Client: The target is a DUF7683 domain-containing protein from Pseudomonas.

Target sequence: MKHLIYVVPAGSENISTEIPLNLKAADLLPIMGWEDEHECVYDYLLTPQQIEGIENLTSLVFPKNASLYLACDA

Starting minibinder: MVIFTERGYTVKLVEKDGQVRAHLYDKNGNEAIIVRFDDPRIINPEVVVTDEVIRIRVGDEVADVPIRAIELQNQ

Modelled complex:
């Protein structure tokens, strides 16, 4: 399971960038509020609070002028 | 294709990149979740809302998306 962020610039329908995360689903549970890890299989449009949580876990800084989706690839 | 459910959730089905993708919107019209299906075409779609899940069927594939997960994205 590979977790990543899809970056979709404002006004676009296409992904411009994929940012891999070095995290496990268990790391994401408290940020995403999932009841179990199988909920990780969908793409989630991240809230500002969720973005901040992931930035804190990873020390990354994500673009603010875009929609960010948390995704999972096998 | 746009499907309006009885509880105010919306499911927008599109064909993109060889997949059917279901964009799920909360009761306020805000996108929350995307479900990706392996099927390349929107065939015989069905959306059923239960107390706990939104069930999306595309062809022979079914996804049960917890309503809690949709609502958490827009708290």
């Amino acid at each position: 399971m590979k977790h990543l962020i899809y970056v979709v610039p404002a006004g676009s329908e296409n992904i411009s960038t994929e940012i891999p995360l070095n995290l496990k689903a268990a790391d994401l549970l408290p940020i995403m509020g999932w009841e179990d890890e199988h909920e990780c299989v969908y793409d989630y449009l991240l809230t500002p609070q969720q973005i901040e949580g992931i930035e804190n876990l990873t020390s990354l800084v994500f673009p603010k002028n875009a929609s960010l989706y948390l995704a999972c690839d096998a | 294709m746009v499907i309006f459910t009885e509880r105010g959730y919306t499911v927008k089905l599109v064909e993109k990149d060889g997949q059917v993708r279901a964009h799920l919107y909360d009761k306020n019209g805000n996108e929350a979740i995307i479900v990706r299906f392996d099927d390349p075409r929107i065939i015989n779609p069905e959306v059923v809302v239960t107390d706990e899940v939104i069930r999306i069927r595309v062809g022979d594939e079914v996804a049960d998306v917890p309503i809690r997960a949709i609502e958490l994205q827009n708290q």

Consultant: All structures and binding effects here are computed estimates, which only experiments could confirm.

Client: The first step changes the binder's I to K at position 34. What happens?

Consultant: I34, on strand 4, pairs backbones with target D43 and rests against target Y69. The mutation comes out behind in the prediction. Lysine keeps the pairing and adds a salt bridge to D43, but leaves Y69, suggesting that the nonpolar contact is worth more.

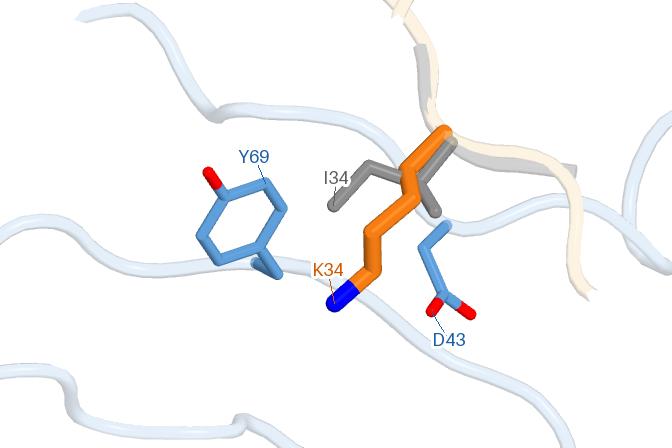
I to K at position 34 near target D43 and Y69, with the old side chain gray, the new orange and target residues blue. In every panel, a dashed line is a polar contact in that particular model; the description keeps to bonds found in a majority of the models.

Client: And D to L at position 64?

Consultant: D64, on strand 7, hydrogen bonds through its backbone to target Y42. The modelled interface deteriorates. That bond survives, so the contacts don't explain the loss.

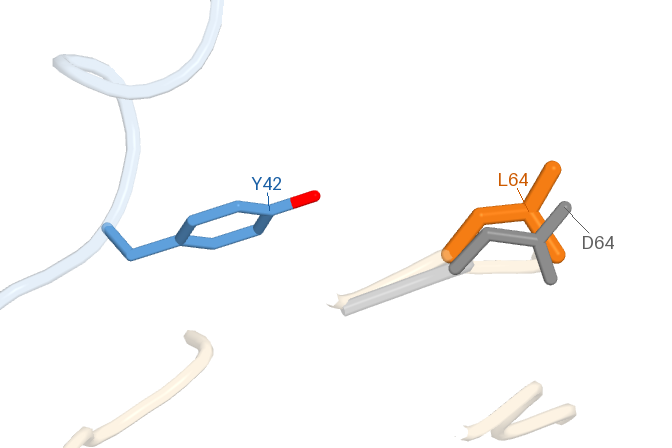
D to L at position 64, beside target Y42.

Client: What about K to N at position 16 with V to R at position 35?

Consultant: K16, on strand 2, hydrogen bonds to target N14 and the E13 backbone, while V35 lies against target Y42. The calculation strongly disfavors the pair, giving no reliable placement. A long, charged side chain may fit poorly beside Y42, but either mutation could be responsible.

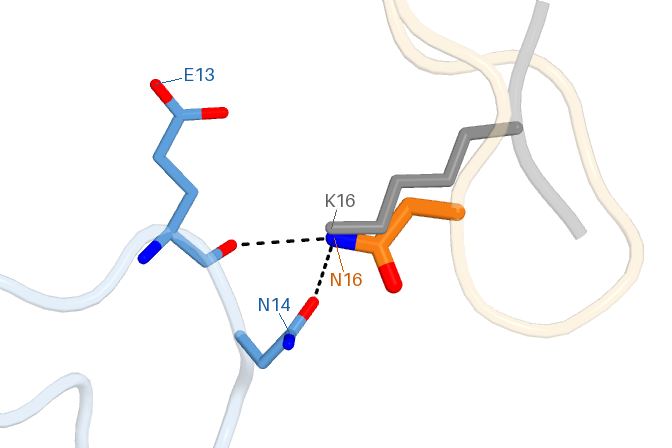
K to N at position 16, near target E13 and N14.

Client: K to Q at position 16, with Q to L at position 73?

Consultant: K16 reaches target E13 and N14. Q73, on helix 1, touches target Y44 and hydrogen bonds to target Q50 and the L45 backbone. This comes out far behind in the prediction. Its docking is uncertain, perhaps because leucine's side chain cannot make glutamine's hydrogen bonds.

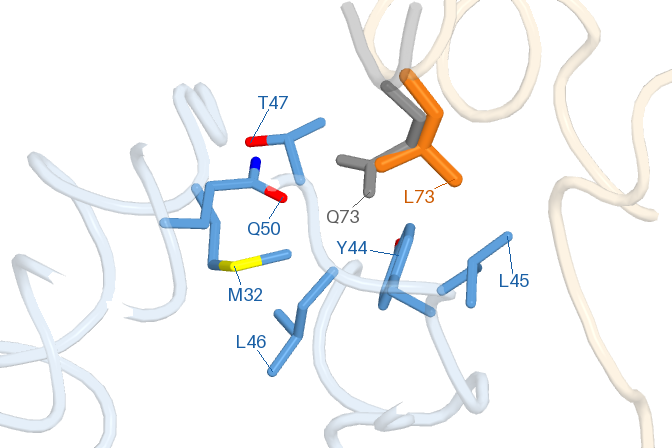
Q to L at position 73, near target Y44, L45 and Q50.

Client: E to D at position 31, plus A to M at position 32?

Consultant: The loop residue E31 hydrogen bonds to target Y69, and A32 pairs backbones with target L45. The modelled interface deteriorates sharply, and no dependable arrangement emerges. Aspartate may fall short of Y69, though methionine's effect cannot be separated.

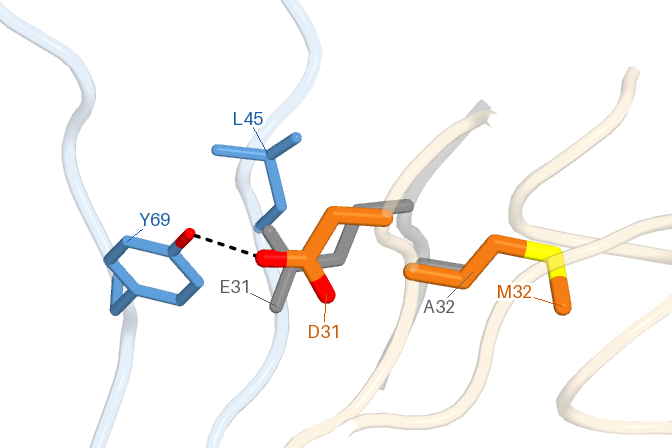
E to D at position 31 and A to M at position 32, near target L45 and Y69.

Client: How about R to V at position 36 and P to Y at position 66?

Consultant: R36, on strand 4, forms salt bridges with target D43 and D73 and bonds to the target's C72 backbone. P66 meets target E39. The pair is heavily disfavored by the calculation, with no clear binding mode. Removing the charge between those aspartates is a plausible cause.

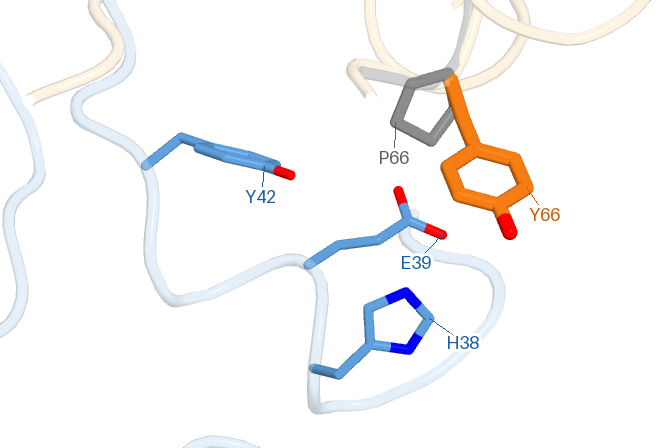
P to Y at position 66, overlaid on the earlier pose, near target H38, E39 and Y42.

Client: A to R at position 32, together with Q to L at position 73?

Consultant: Both original residues bond to the target's L45 backbone, and Q73 also contacts target Y44 and Q50. The variant comes out behind in the prediction. R32 keeps the backbone pairing, but L73 only grazes target T47 and Q50, and binder R36 loses its bond to target C72. Losing glutamine's contacts probably contributes.

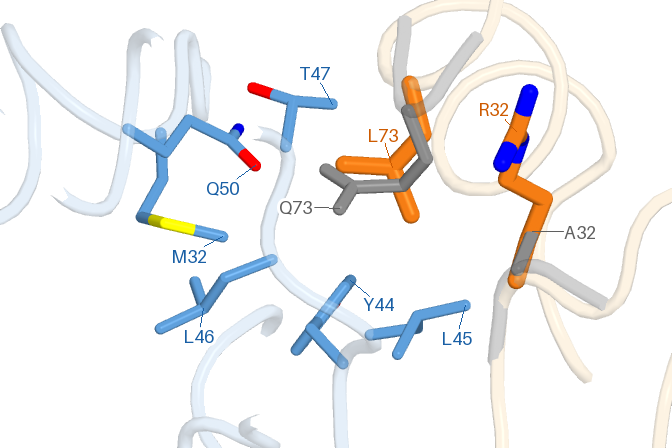
A to R at position 32 and Q to L at position 73, near target Y44, L45 and Q50.

Client: R to K at position 36, with V to L at position 65?

Consultant: R36 bridges target D43 and D73, and V65 sits against target Y42. The modelled interface deteriorates greatly, leaving the placement unresolved. Lysine may lack arginine's reach and broad bonding head, or leucine may crowd Y42.

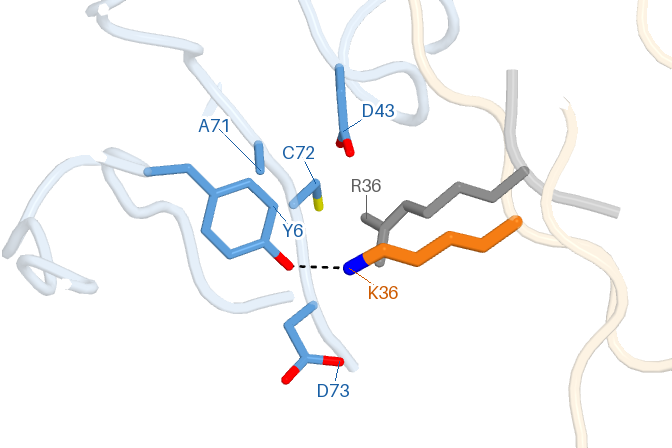
R to K at position 36, near target Y6, D43 and D73.

Client: R to Y at position 68, and L to Q at position 72?

Consultant: On helix 1, R68 forms a salt bridge with target E35, and L72 touches target G33. The calculation strongly disfavors this step, so the starting design remains the baseline. No trustworthy complex emerges, possibly because the charge pairing is gone.

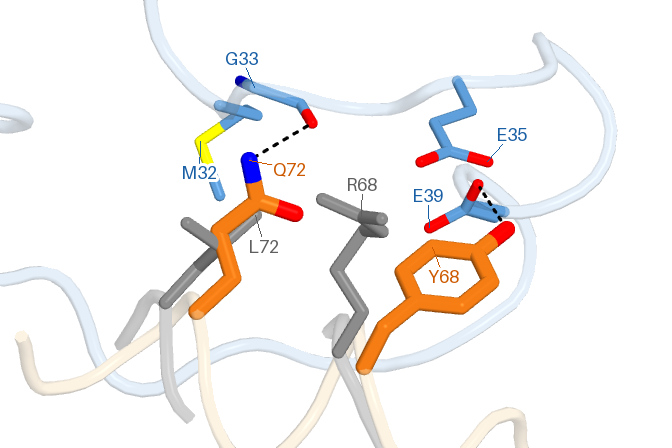
R to Y at position 68 and L to Q at position 72, near target G33, E35 and E39.

Client: A to L at position 69, again with L to Q at position 72?

Consultant: A69, on the same helix, only brushes target E39 and Y44, while L72 meets target G33. This comes out ahead in the prediction and becomes the baseline. L69 nestles against target E39 and Y42, whereas Q72 skims target M32 and G33. Leucine probably fills space that alanine leaves empty, although neither mutation is tested alone.

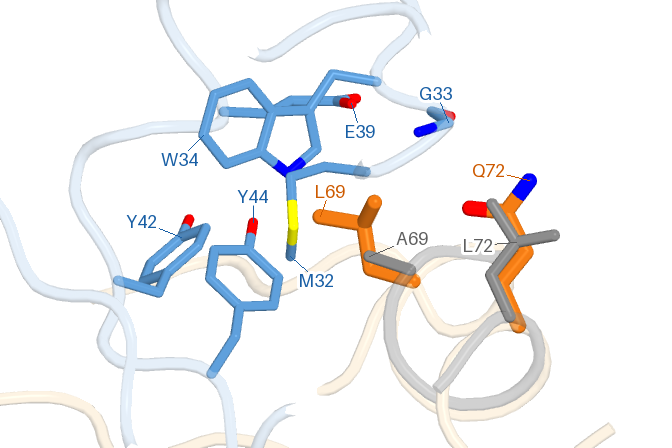
A to L at position 69 and L to Q at position 72, near target G33, E39 and Y42.

Client: What does R to Q at position 36 do?

Consultant: In this baseline, R36 bonds to target Y6 as well as D43 and D73. The modelled interface deteriorates severely. The binder shifts, and Q36 bonds to target Q50 instead, suggesting that arginine anchors the binder's position at the aspartates.

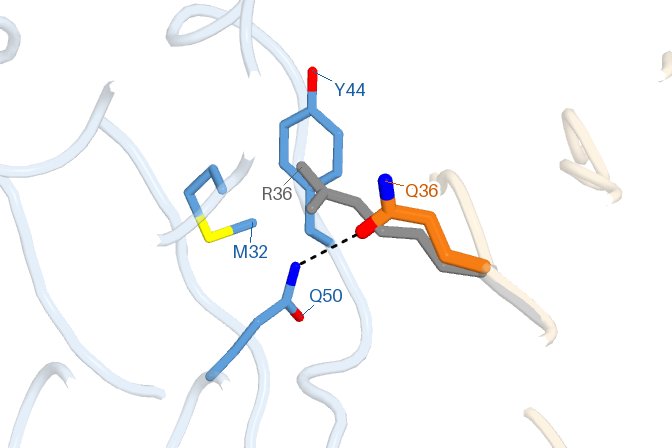
R to Q at position 36, with the old binder overlaid on the new pose, near target M32, Y44 and Q50.

Client: K to F at position 16?

Consultant: K16 hydrogen bonds to target E13 and N14. The prediction is about level, and the baseline stays. F16 loses those bonds and scarcely reaches target I15, so they seem to contribute little.

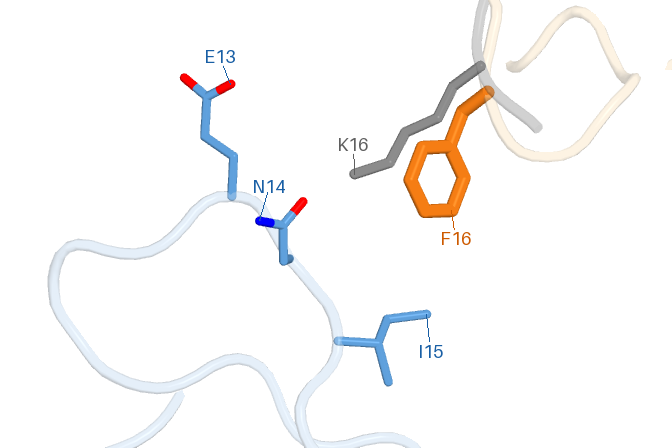
K to F at position 16, near target E13, N14 and I15.

Client: And I to M at position 34?

Consultant: I34 pairs backbones with target D43 and leans on both D43 and Y69. The mutation is favored by the calculation and joins the baseline. Methionine keeps those contacts. Binder E31 now touches target L45, and binder P66 meets target Y42 as binder V35 leaves it. A flexible nonpolar chain may let the surfaces settle together better.

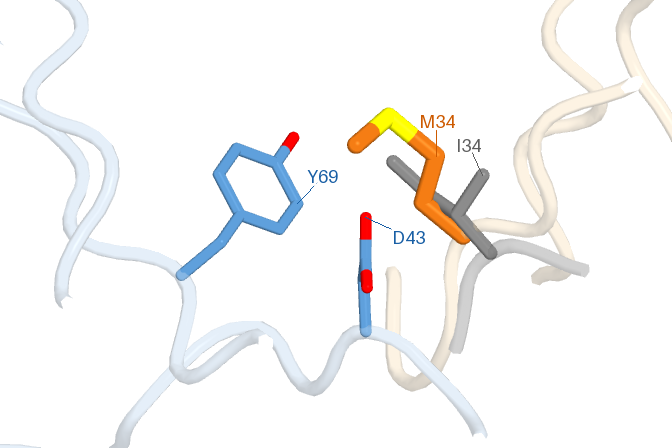
I to M at position 34, beside target D43 and Y69.

Client: E to Q at position 6?

Consultant: E6, on strand 1, has no consistent contact with the target. The modelled interface is essentially unchanged, so the baseline keeps glutamate. Q6 also stays clear, which probably explains the indifference.

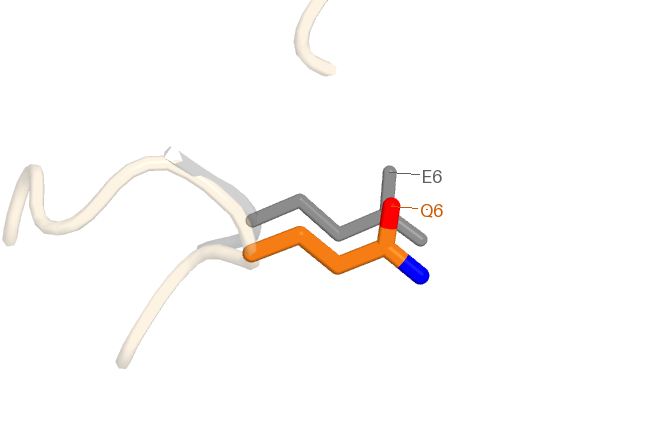
E to Q at position 6, with no target residue close enough to draw.

Client: K to R at position 16, plus Q to I at position 73?

Consultant: K16 now forms a salt bridge with target E13, and Q73 engages target Y44, L45 and Q50. The pair comes out far behind in the prediction. R16 preserves the bridge, but I73 has no lasting contact, making the loss of glutamine the likelier cause.

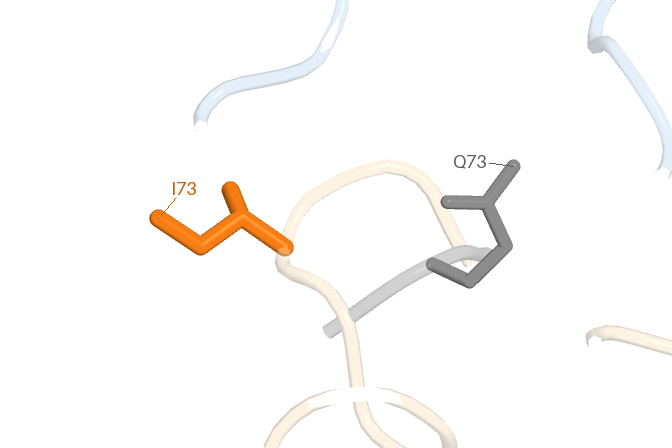
Q to I at position 73, with the old binder overlaid on the new pose and no target residue close enough to draw.

Client: E to K at position 31?

Consultant: E31 lies against target L45 and Y69 and hydrogen bonds to the latter. Lysine is disfavored by the calculation. It retains only the L45 contact, suggesting that the tyrosine's hydroxyl prefers an acceptor here.

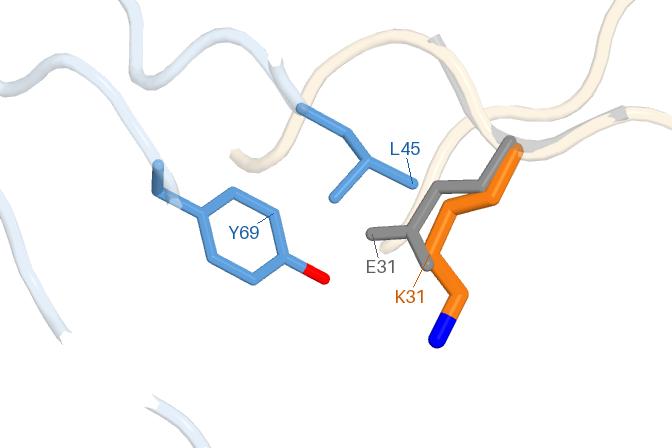
E to K at position 31, near target L45 and Y69.

Client: M to P at position 1, with D to L at position 39?

Consultant: Both sit in binder loops without persistent target contacts. The modelled interface improves, and both mutations are kept. Neither new residue engages the target steadily, so the contacts leave this gain unexplained.

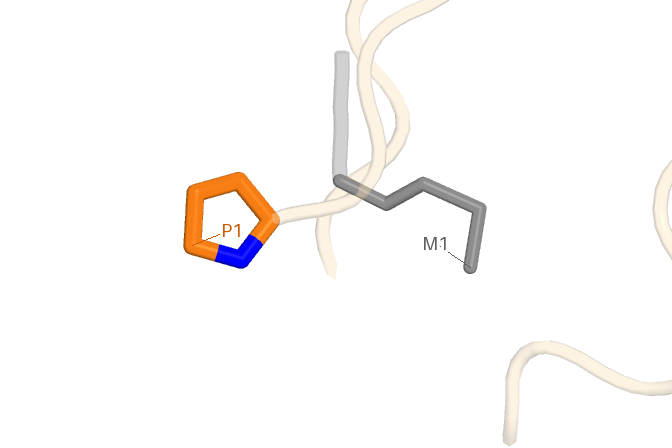
M to P at position 1, with no target residue close enough to draw.

Client: Which design is best overall?

Consultant: That latest baseline, which comes out far ahead of the start in the prediction. It carries P1, M34, L39, L69 and Q72.

Final sequence: PVIFTERGYTVKLVEKDGQVRAHLYDKNGNEAIMVRFDLPRIINPEVVVTDEVIRIRVGDEVADVPIRLIEQQNQ

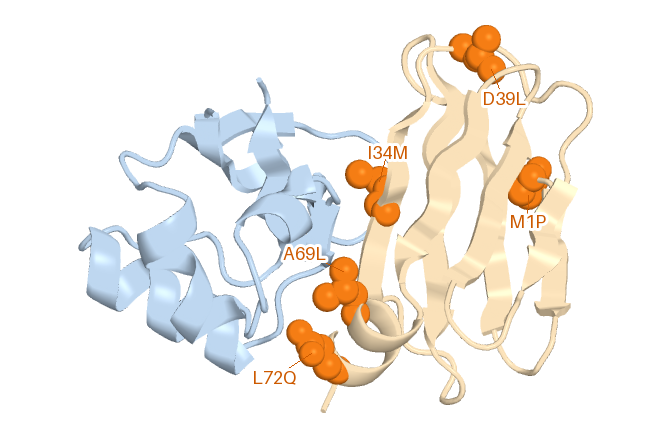
The final complex, with the target pale blue, the binder pale orange and side chains differing from the start as orange spheres.

Client: So what does this target want from a binder?

Consultant: The predictions favor a strand whose positions 32 and 34 pair backbones with target L45 and D43. Position 34 does best with methionine against target Y69, and position 31 with glutamate bonding to that tyrosine. Arginine at 36, bridging target D43 and D73, is the clearest preference.

Around target Y42 and Y44, the favored design places nonpolar I33, V65, P66 and L69. Its helix also offers R68 to target E35 and E39, and Q73 to target L45 and Q50, although the helix evidence comes from paired mutations. Binder positions 6 and 16 appear more tolerant.

The predictions argue against lysine at binder positions 31 or 34, leucine at 64, nonpolar replacements for Q73, and giving up R36.